The target is a PqqD family protein from Mesorhizobium: MVEIASEMVLRLADDASVQHVGDGAVVLLARSGQLYTCNGTTEAFLDKVDGARSLDQIVDLLSDEFEVDKHMLDQDMAALAAELVTEGILADPGA

The starting binder is an antibody Fv: VH: QVQLVQSGAEVKKPGASVKVSCKAFGYAFALSDIHWVRQAPGQGLEWVGWINPFKGKTNYAQKFQGRVTMTRDTSISTAYMELSRLRSDDTAVYYCARAFMIGGALDIWGQGTMVTVSS VL: DIQMTQSPSSVSASVGDRVTIACRASESIFNFLNWYQQRPGKAPQLLIYAANRLQSGVPSRFSGSGSGTDFTLTINSLQPEDFATYYCQQHKSSPFTFGGGTKLEIK

Predicted starting complex, target first:
């Protein structure tokens, strides 16, 4: 249901903190106390989220850095961003 | 409609290698790690390792270090597991499974690939 | 490595019975615990994730509880299709180890 346009600027939820662990990450949502394990794909994406970059800027960085087919990344990263907003890890860009 | 489809059964001699494929359908392949889990006849589940399809990074159970290689080809949404220097106790069904990118549960499993190692 | 200990290794029960299966971790795994069902000759299927959340399509007679080191799977009012082997798995840290399994048999 959440749709993330390529030009939308993404940022972490105010109460989210990310800890890099091994080959992935753990996210804590401080208000709820909810913990999430995040795989290496989600970790790499979150590393590029800074509150200033749009989705398409993040995709460009990931494509350049990791030699991943940009065509596949556009669709997949929009789906990932939508999921992260749904779980409350990213702030809702419409708020 | 989300599914993982694995390559067919293999019969190998000790000392050989086997490469099992796992093709993903109906979801964004790069988003979720692919885990490999095996089950010897009549035995429980044993975790072998995972591969992150986006980065290509792998993690293997210590028992398999040096004998297992996990790879992927993102252009065809396919993960691979190769096990070398096969022994008779490697006889098992090998499953691939998707770990959802948040939370890590193995929510979609392939049908399994029987690998039989016998002289 | 985190050791996952399941008990009992097998249980005989009748249709309509209530069964509980225990899983213990060698260290705290918070709620990073999954339960799987495996019917003979089939791939495992996810039942419960995050210790107590039912996977989509799983009947409400299944429930999970626990946190930290001690977890249970409960099946209320067993049905014929529930006779299978059940596995827990921790997802806190690699290697993501499974319990030894609990075979549920018809009495």

The site centres on a target strand running from Q34 to C38, the loop residue N39, and helical surfaces carrying T41, D76, L80, E83 and L84. In the starting design, heavy CDR-H3 pairs its backbone with T37 and N39, heavy CDR-H1 lies against T41 and D76, and heavy CDR-H2 reaches the loop residues D23, F66 and V68. The light chain covers L35 and T37.

Binder residues are marked heavy or light and numbered sequentially along each chain; unmarked residues are the target's. All structures and binding effects here are computed, and none is measured in a laboratory.

Round 1 makes heavy F100K in CDR-H3, where the phenylalanine rests against E83. The complex with this variant is predicted to be tighter than the starting one. The lysine only grazes E83, so direct contacts do not explain the gain, although a positive charge plausibly suits this acidic neighbour better than an aromatic ring does. The mutation is carried forward.

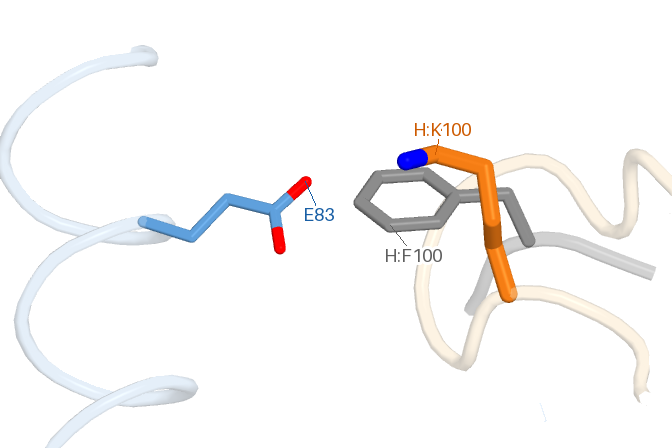
Heavy F100K beside E83, with the old side chain in gray, the new one in orange and the target in blue. Throughout, dashed lines are the polar contacts of just the one model drawn; the text follows the consensus of the predictions, so the two can differ.

Round 2 tries heavy L31R in CDR-H1. The leucine's backbone hydrogen-bonds to N39 and T41, and its side chain sits among T41, F66, L73 and D76. The way I read the prediction, heavy L31R is a large loss for binding. Arginine forms a salt bridge with D76 but gives up the N39 bond and the packing against T41, F66 and L73. The charge pair apparently cannot replace that mostly nonpolar fit, and leucine stays.

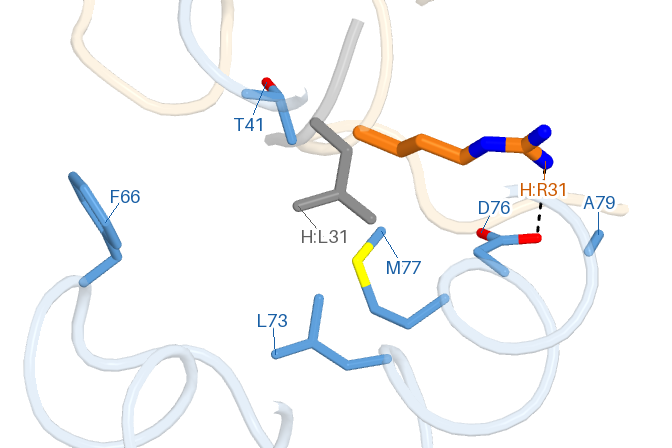
Heavy L31R among T41, F66, L73, D76 and M77.

Round 3 puts heavy L31V at the same spot, shortening the side chain that touches T41, F66, L73 and D76. With this variant, predicted affinity roughly matches the best design so far. Valine keeps both backbone bonds and trades L73 for M77, which suggests that a smaller branched hydrocarbon can do the same job. It is not adopted.

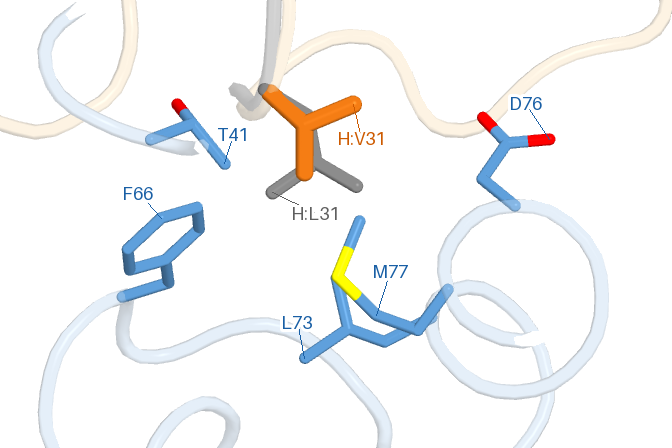
Heavy L31V with T41, F66, L73, D76 and M77.

Round 4 makes heavy G26S, at a CDR-H1 glycine that only brushes M72. The modelled complex is about as tight as that of the best design so far. Serine finds no lasting contact with the target, so the position probably lies too far out to matter. Glycine remains.

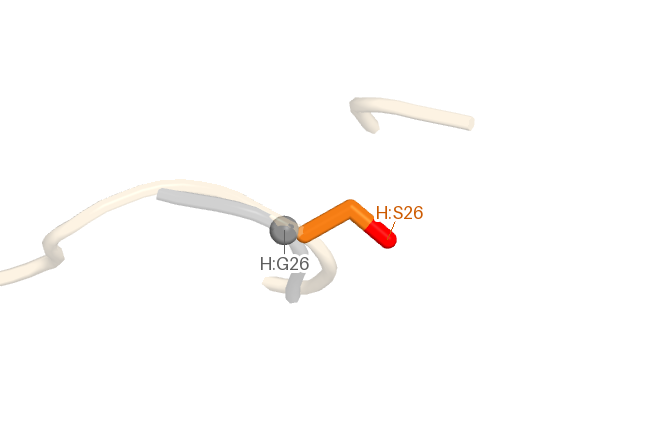
Heavy G26S, with no target residue near enough to be drawn.

Round 5 turns to CDR-L1 with light F32T, replacing a ring that lies across L35, Y36 and T37. As I see the prediction, this is a non-event for binding. Threonine retains only the L35 contact, while light N31 gains a hydrogen bond to the L35 backbone and light H91 gains hydrogen bonds to T37. These may offset the lost packing. The phenylalanine is kept.

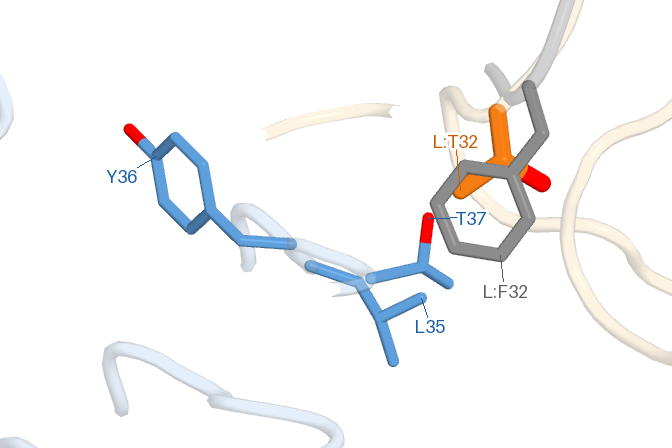
Light F32T against L35, Y36 and T37.

Round 6 tries heavy L31Y, in place of the leucine that bonds to N39 and T41 and nestles against F66, L73 and D76. Predicted affinity decreases relative to the best design so far. Tyrosine holds on to just the backbone bond to N39 and the packing against T41. Its long, polar-tipped ring seems a poor fit for the space, and the mutation is dropped.

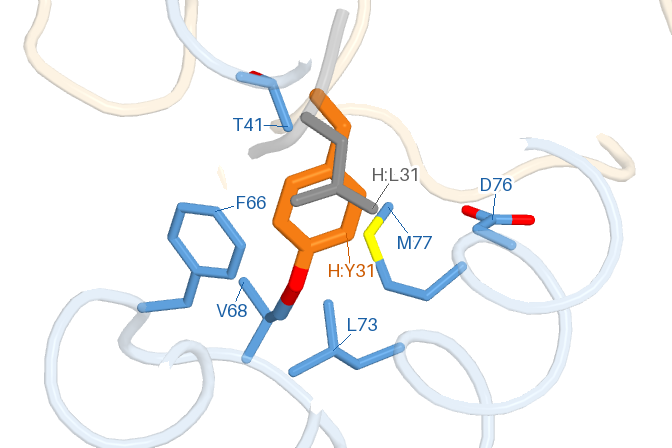
Heavy L31Y among T41, F66, V68, L73 and D76.

Round 7 makes heavy S32Y in CDR-H1, where the serine has only glancing contact with N39 and T41. The variant is predicted to bind the target more tightly than the best design so far. Tyrosine itself hardly reaches N39, so the contacts leave the gain unexplained; an effect on the loop's shape is one possibility. It is carried forward alongside heavy F100K.

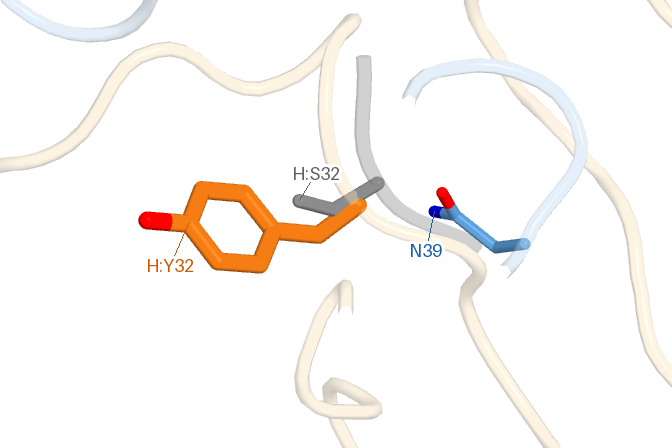
Heavy S32Y near N39.

Round 8 tests light H91Y in CDR-L3, where the histidine hydrogen-bonds to T37. I read the computed result as neutral for binding. Tyrosine leans against T37 without the hydrogen bond, and the two kinds of contact appear to be worth about the same. Histidine stays.

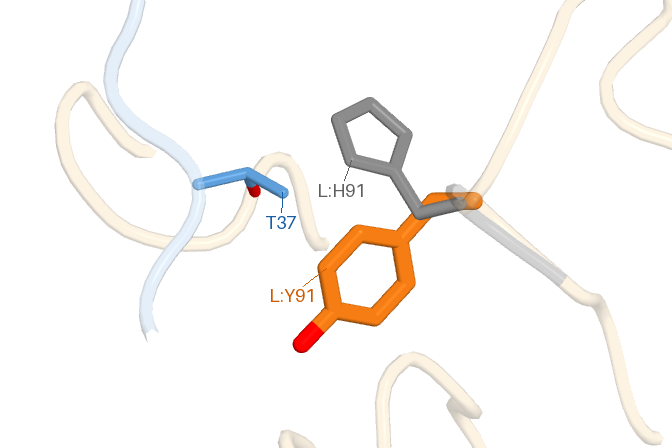
Light H91Y next to T37.

Round 9 introduces heavy A28R in CDR-H1, at an alanine whose backbone hydrogen-bonds to D76. With this variant, expected affinity falls below that of the best design so far. Arginine touches Q75 and forms a salt bridge with D76, while heavy F54 gains contact with T41 and L73 and heavy K55 pairs with E43. However, heavy L31 loses its hold on T41, and heavy M101 loses its backbone bond to T42. The larger residue probably shifts the binder off more valuable contacts, and alanine is retained.

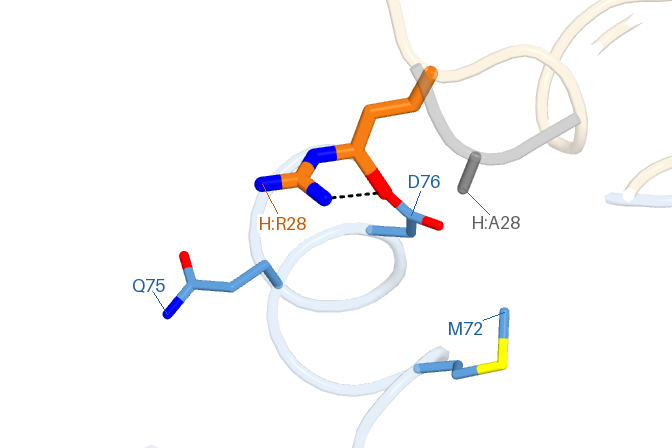
Heavy A28R beside M72, Q75 and D76.

Round 10 makes light R53S in CDR-L2, replacing an arginine that forms a salt bridge with E87. The complex is predicted to hold about as tightly as with the best design so far. Serine has no consistent target contact, which implies that the bridge contributes little, perhaps because water competes for both charges. The mutation is not taken up.

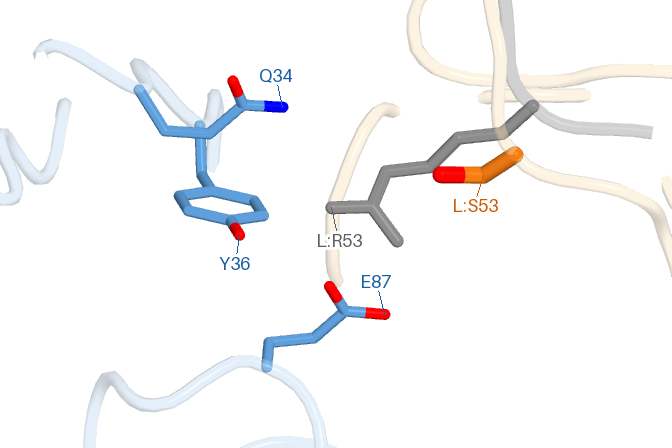
Light R53S with Q34, Y36 and E87.

Round 11 tries heavy L31F. Here the leucine contacts T41, L73 and D76 and makes its backbone bonds to N39 and T41. The way I see it, the prediction is a loss for binding. Phenylalanine keeps both bonds and touches T41, F66, L73 and M77, though no longer D76. The contacts alone hardly explain the loss, but together with the tyrosine result they suggest that a rigid ring fits less comfortably than an aliphatic group. Leucine stays.

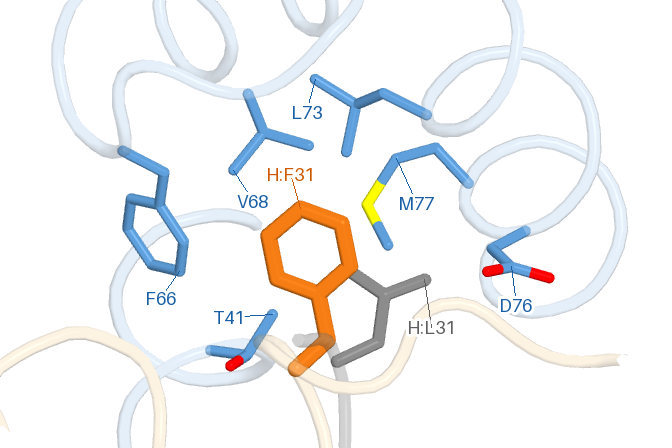
Heavy L31F among T41, F66, L73, D76 and M77.

Round 12 makes heavy F54N in CDR-H2, where the ring rests on F66. Predicted affinity increases relative to the best design so far. Asparagine preserves the F66 contact and adds a hydrogen bond to the E65 backbone. Elsewhere, heavy A28 meets M72, the framework residue heavy T74 hydrogen-bonds to E67, and heavy K100 forms a salt bridge with E83. A hydrogen-bond donor likely suits this stretch of backbone and may help the whole binder settle. The mutation is carried forward.

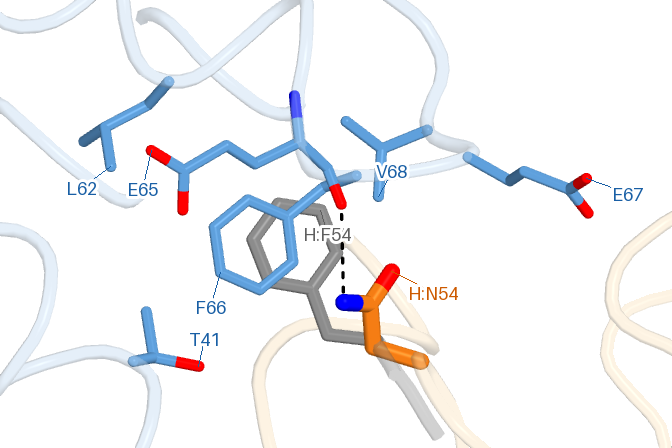
Heavy F54N alongside E65, F66, E67 and V68.

Round 13 tests light R53L, at the arginine that both lies against E87 and pairs with its charge. The modelled complex is about as tight as that of the best design so far. Leucine only skims Y36 and E87. Light N31 gains a bond to the L35 backbone, while heavy W50 loses contact with D23 and light F32 with Y36. As with serine, the salt bridge looks dispensable, but nothing is gained and arginine remains.

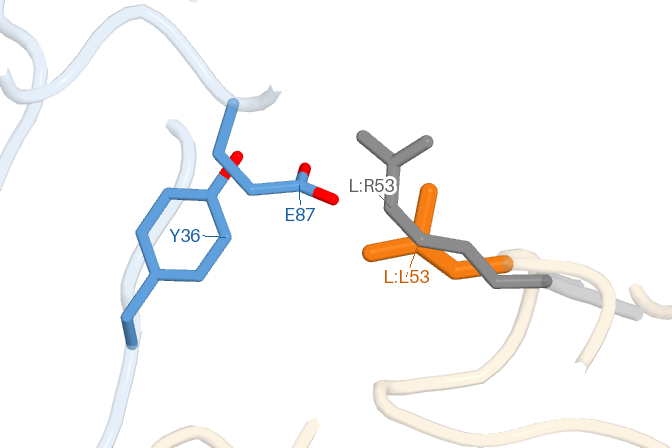
Light R53L near Y36 and E87.

Round 14 makes heavy Y27F, removing the hydroxyl from a CDR-H1 tyrosine in faint contact with M72 and D76. To my eye, the computed outcome is a non-event for binding. Phenylalanine touches the same pair just as faintly, and heavy G103 gains a backbone hydrogen bond to T37. The hydroxyl seems unimportant to the interface, and the tyrosine is left in place.

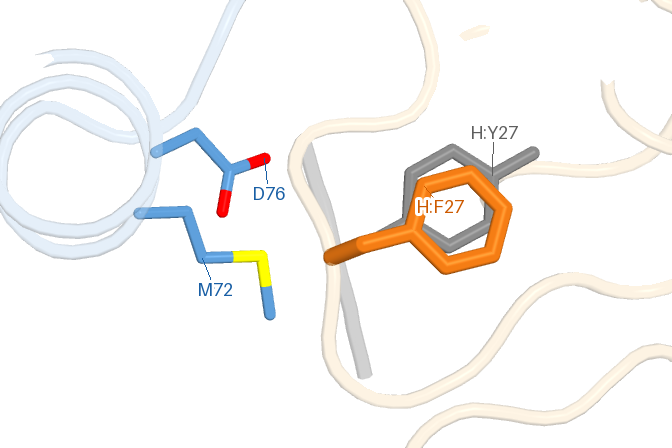
Heavy Y27F near M72 and D76.

Round 15 tries heavy N54R, replacing the asparagine that bonds to the E65 backbone and touches F66. The variant's predicted affinity is level with the best design so far. Arginine reproduces both contacts, supporting the idea that donating a hydrogen bond matters more here than size or charge. Asparagine is kept.

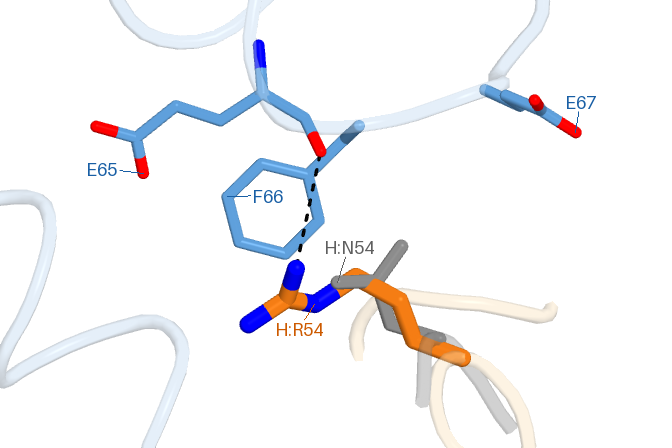
Heavy N54R alongside E65, F66 and E67.

Round 16 makes light N31I in CDR-L1, where the asparagine sits at the very edge of contact with Q34 and L35. The variant is expected to bind about as tightly as the best design so far. Isoleucine only brushes L35, and the contacts of heavy W50 with D23, heavy M101 with T42 and light F32 with Y36 drop away. The position appears peripheral, and those losses seem tolerable. The mutation is set aside.

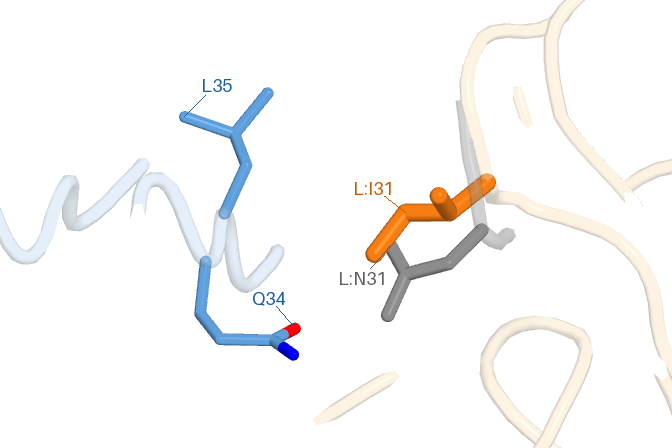
Light N31I near Q34 and L35.

Round 17 introduces heavy L31K. The leucine now sits among T41, F66, V68, L73 and D76, with its backbone bonded to N39 and T41. As I read the prediction, this is a large loss for binding. Lysine keeps only the N39 bond. Heavy W50 also parts from D23, heavy N54 from E65 and heavy T74 from E67, although heavy G103 gains a bond to T37 and light N31 a contact with L35. As with arginine, a long charged side chain probably cannot settle into this largely nonpolar patch. Leucine stays.

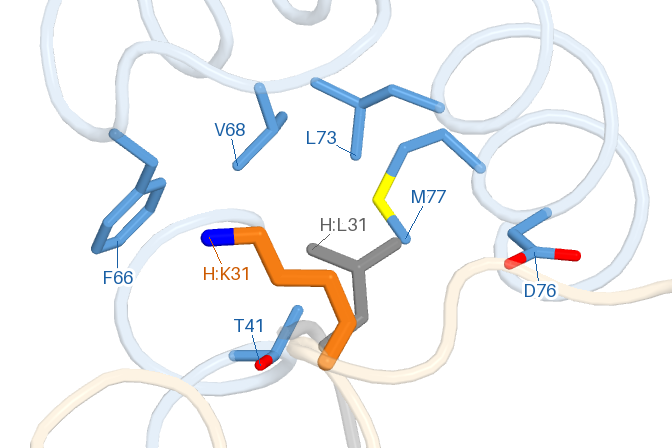
Heavy L31K with T41, F66, V68, L73 and D76.

Round 18 makes heavy A28W, where the alanine touches V68 and M72 and bonds to D76 through its backbone. Predicted affinity drops far below that of the best design so far. Tryptophan keeps those contacts and adds D69, so lost contacts do not account for the result. Given that arginine also fares worse here, crowding is the likeliest reason, and alanine remains.

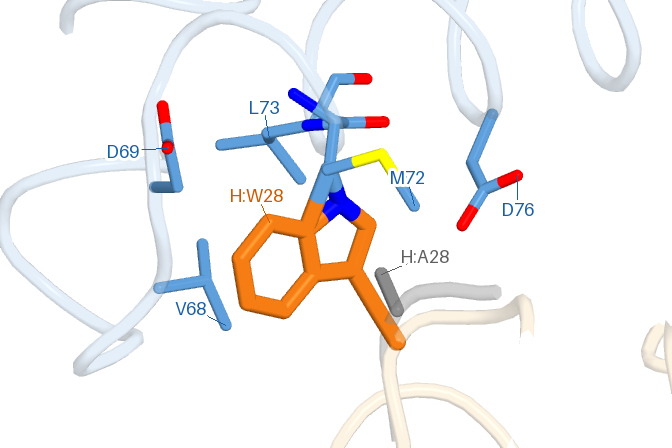
Heavy A28W among V68, D69, M72 and D76.

The best design overall is the one from round 12, carrying heavy F100K, S32Y and F54N. It is predicted to bind far better than the start, and its interface is modelled with confidence.

Its sequence is: VH: QVQLVQSGAEVKKPGASVKVSCKAFGYAFALYDIHWVRQAPGQGLEWVGWINPNKGKTNYAQKFQGRVTMTRDTSISTAYMELSRLRSDDTAVYYCARAKMIGGALDIWGQGTMVTVSS VL: DIQMTQSPSSVSASVGDRVTIACRASESIFNFLNWYQQRPGKAPQLLIYAANRLQSGVPSRFSGSGSGTDFTLTINSLQPEDFATYYCQQHKSSPFTFGGGTKLEIK

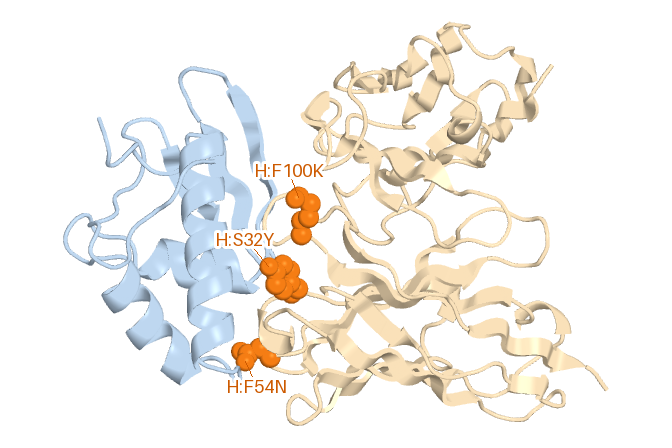
The whole final complex, with the target in pale blue, the binder in pale orange and the side chains that differ from the start as orange spheres.

Against this target, the predictions favor an interface led by the heavy chain. Heavy position 31 needs a modest aliphatic side chain, leucine or valine, for the patch around T41, F66 and L73. Aromatic rings there weaken predicted binding, and lysine or arginine weakens it greatly. Heavy position 28 is best kept small, as alanine. At neither position does a salt bridge to D76 make an arginine worthwhile.

The predictions also favor lysine over phenylalanine at heavy position 100, facing E83, and a hydrogen-bond donor such as asparagine or arginine at heavy position 54, facing the E65 backbone. Tyrosine is preferred to serine at heavy position 32, for reasons the contacts do not reveal. In the modelled complex, heavy M101 and heavy G103 pair with the backbone at N39 and T37, while heavy I102 lies against Y36, L80, E83 and L84. No round varies these residues, but they look worth preserving.

Heavy positions 26 and 27 and light positions 31, 32, 53 and 91 accept the substitutions tried with little predicted change. What the predictions chiefly warn against is bulk or positive charge at heavy positions 28 and 31.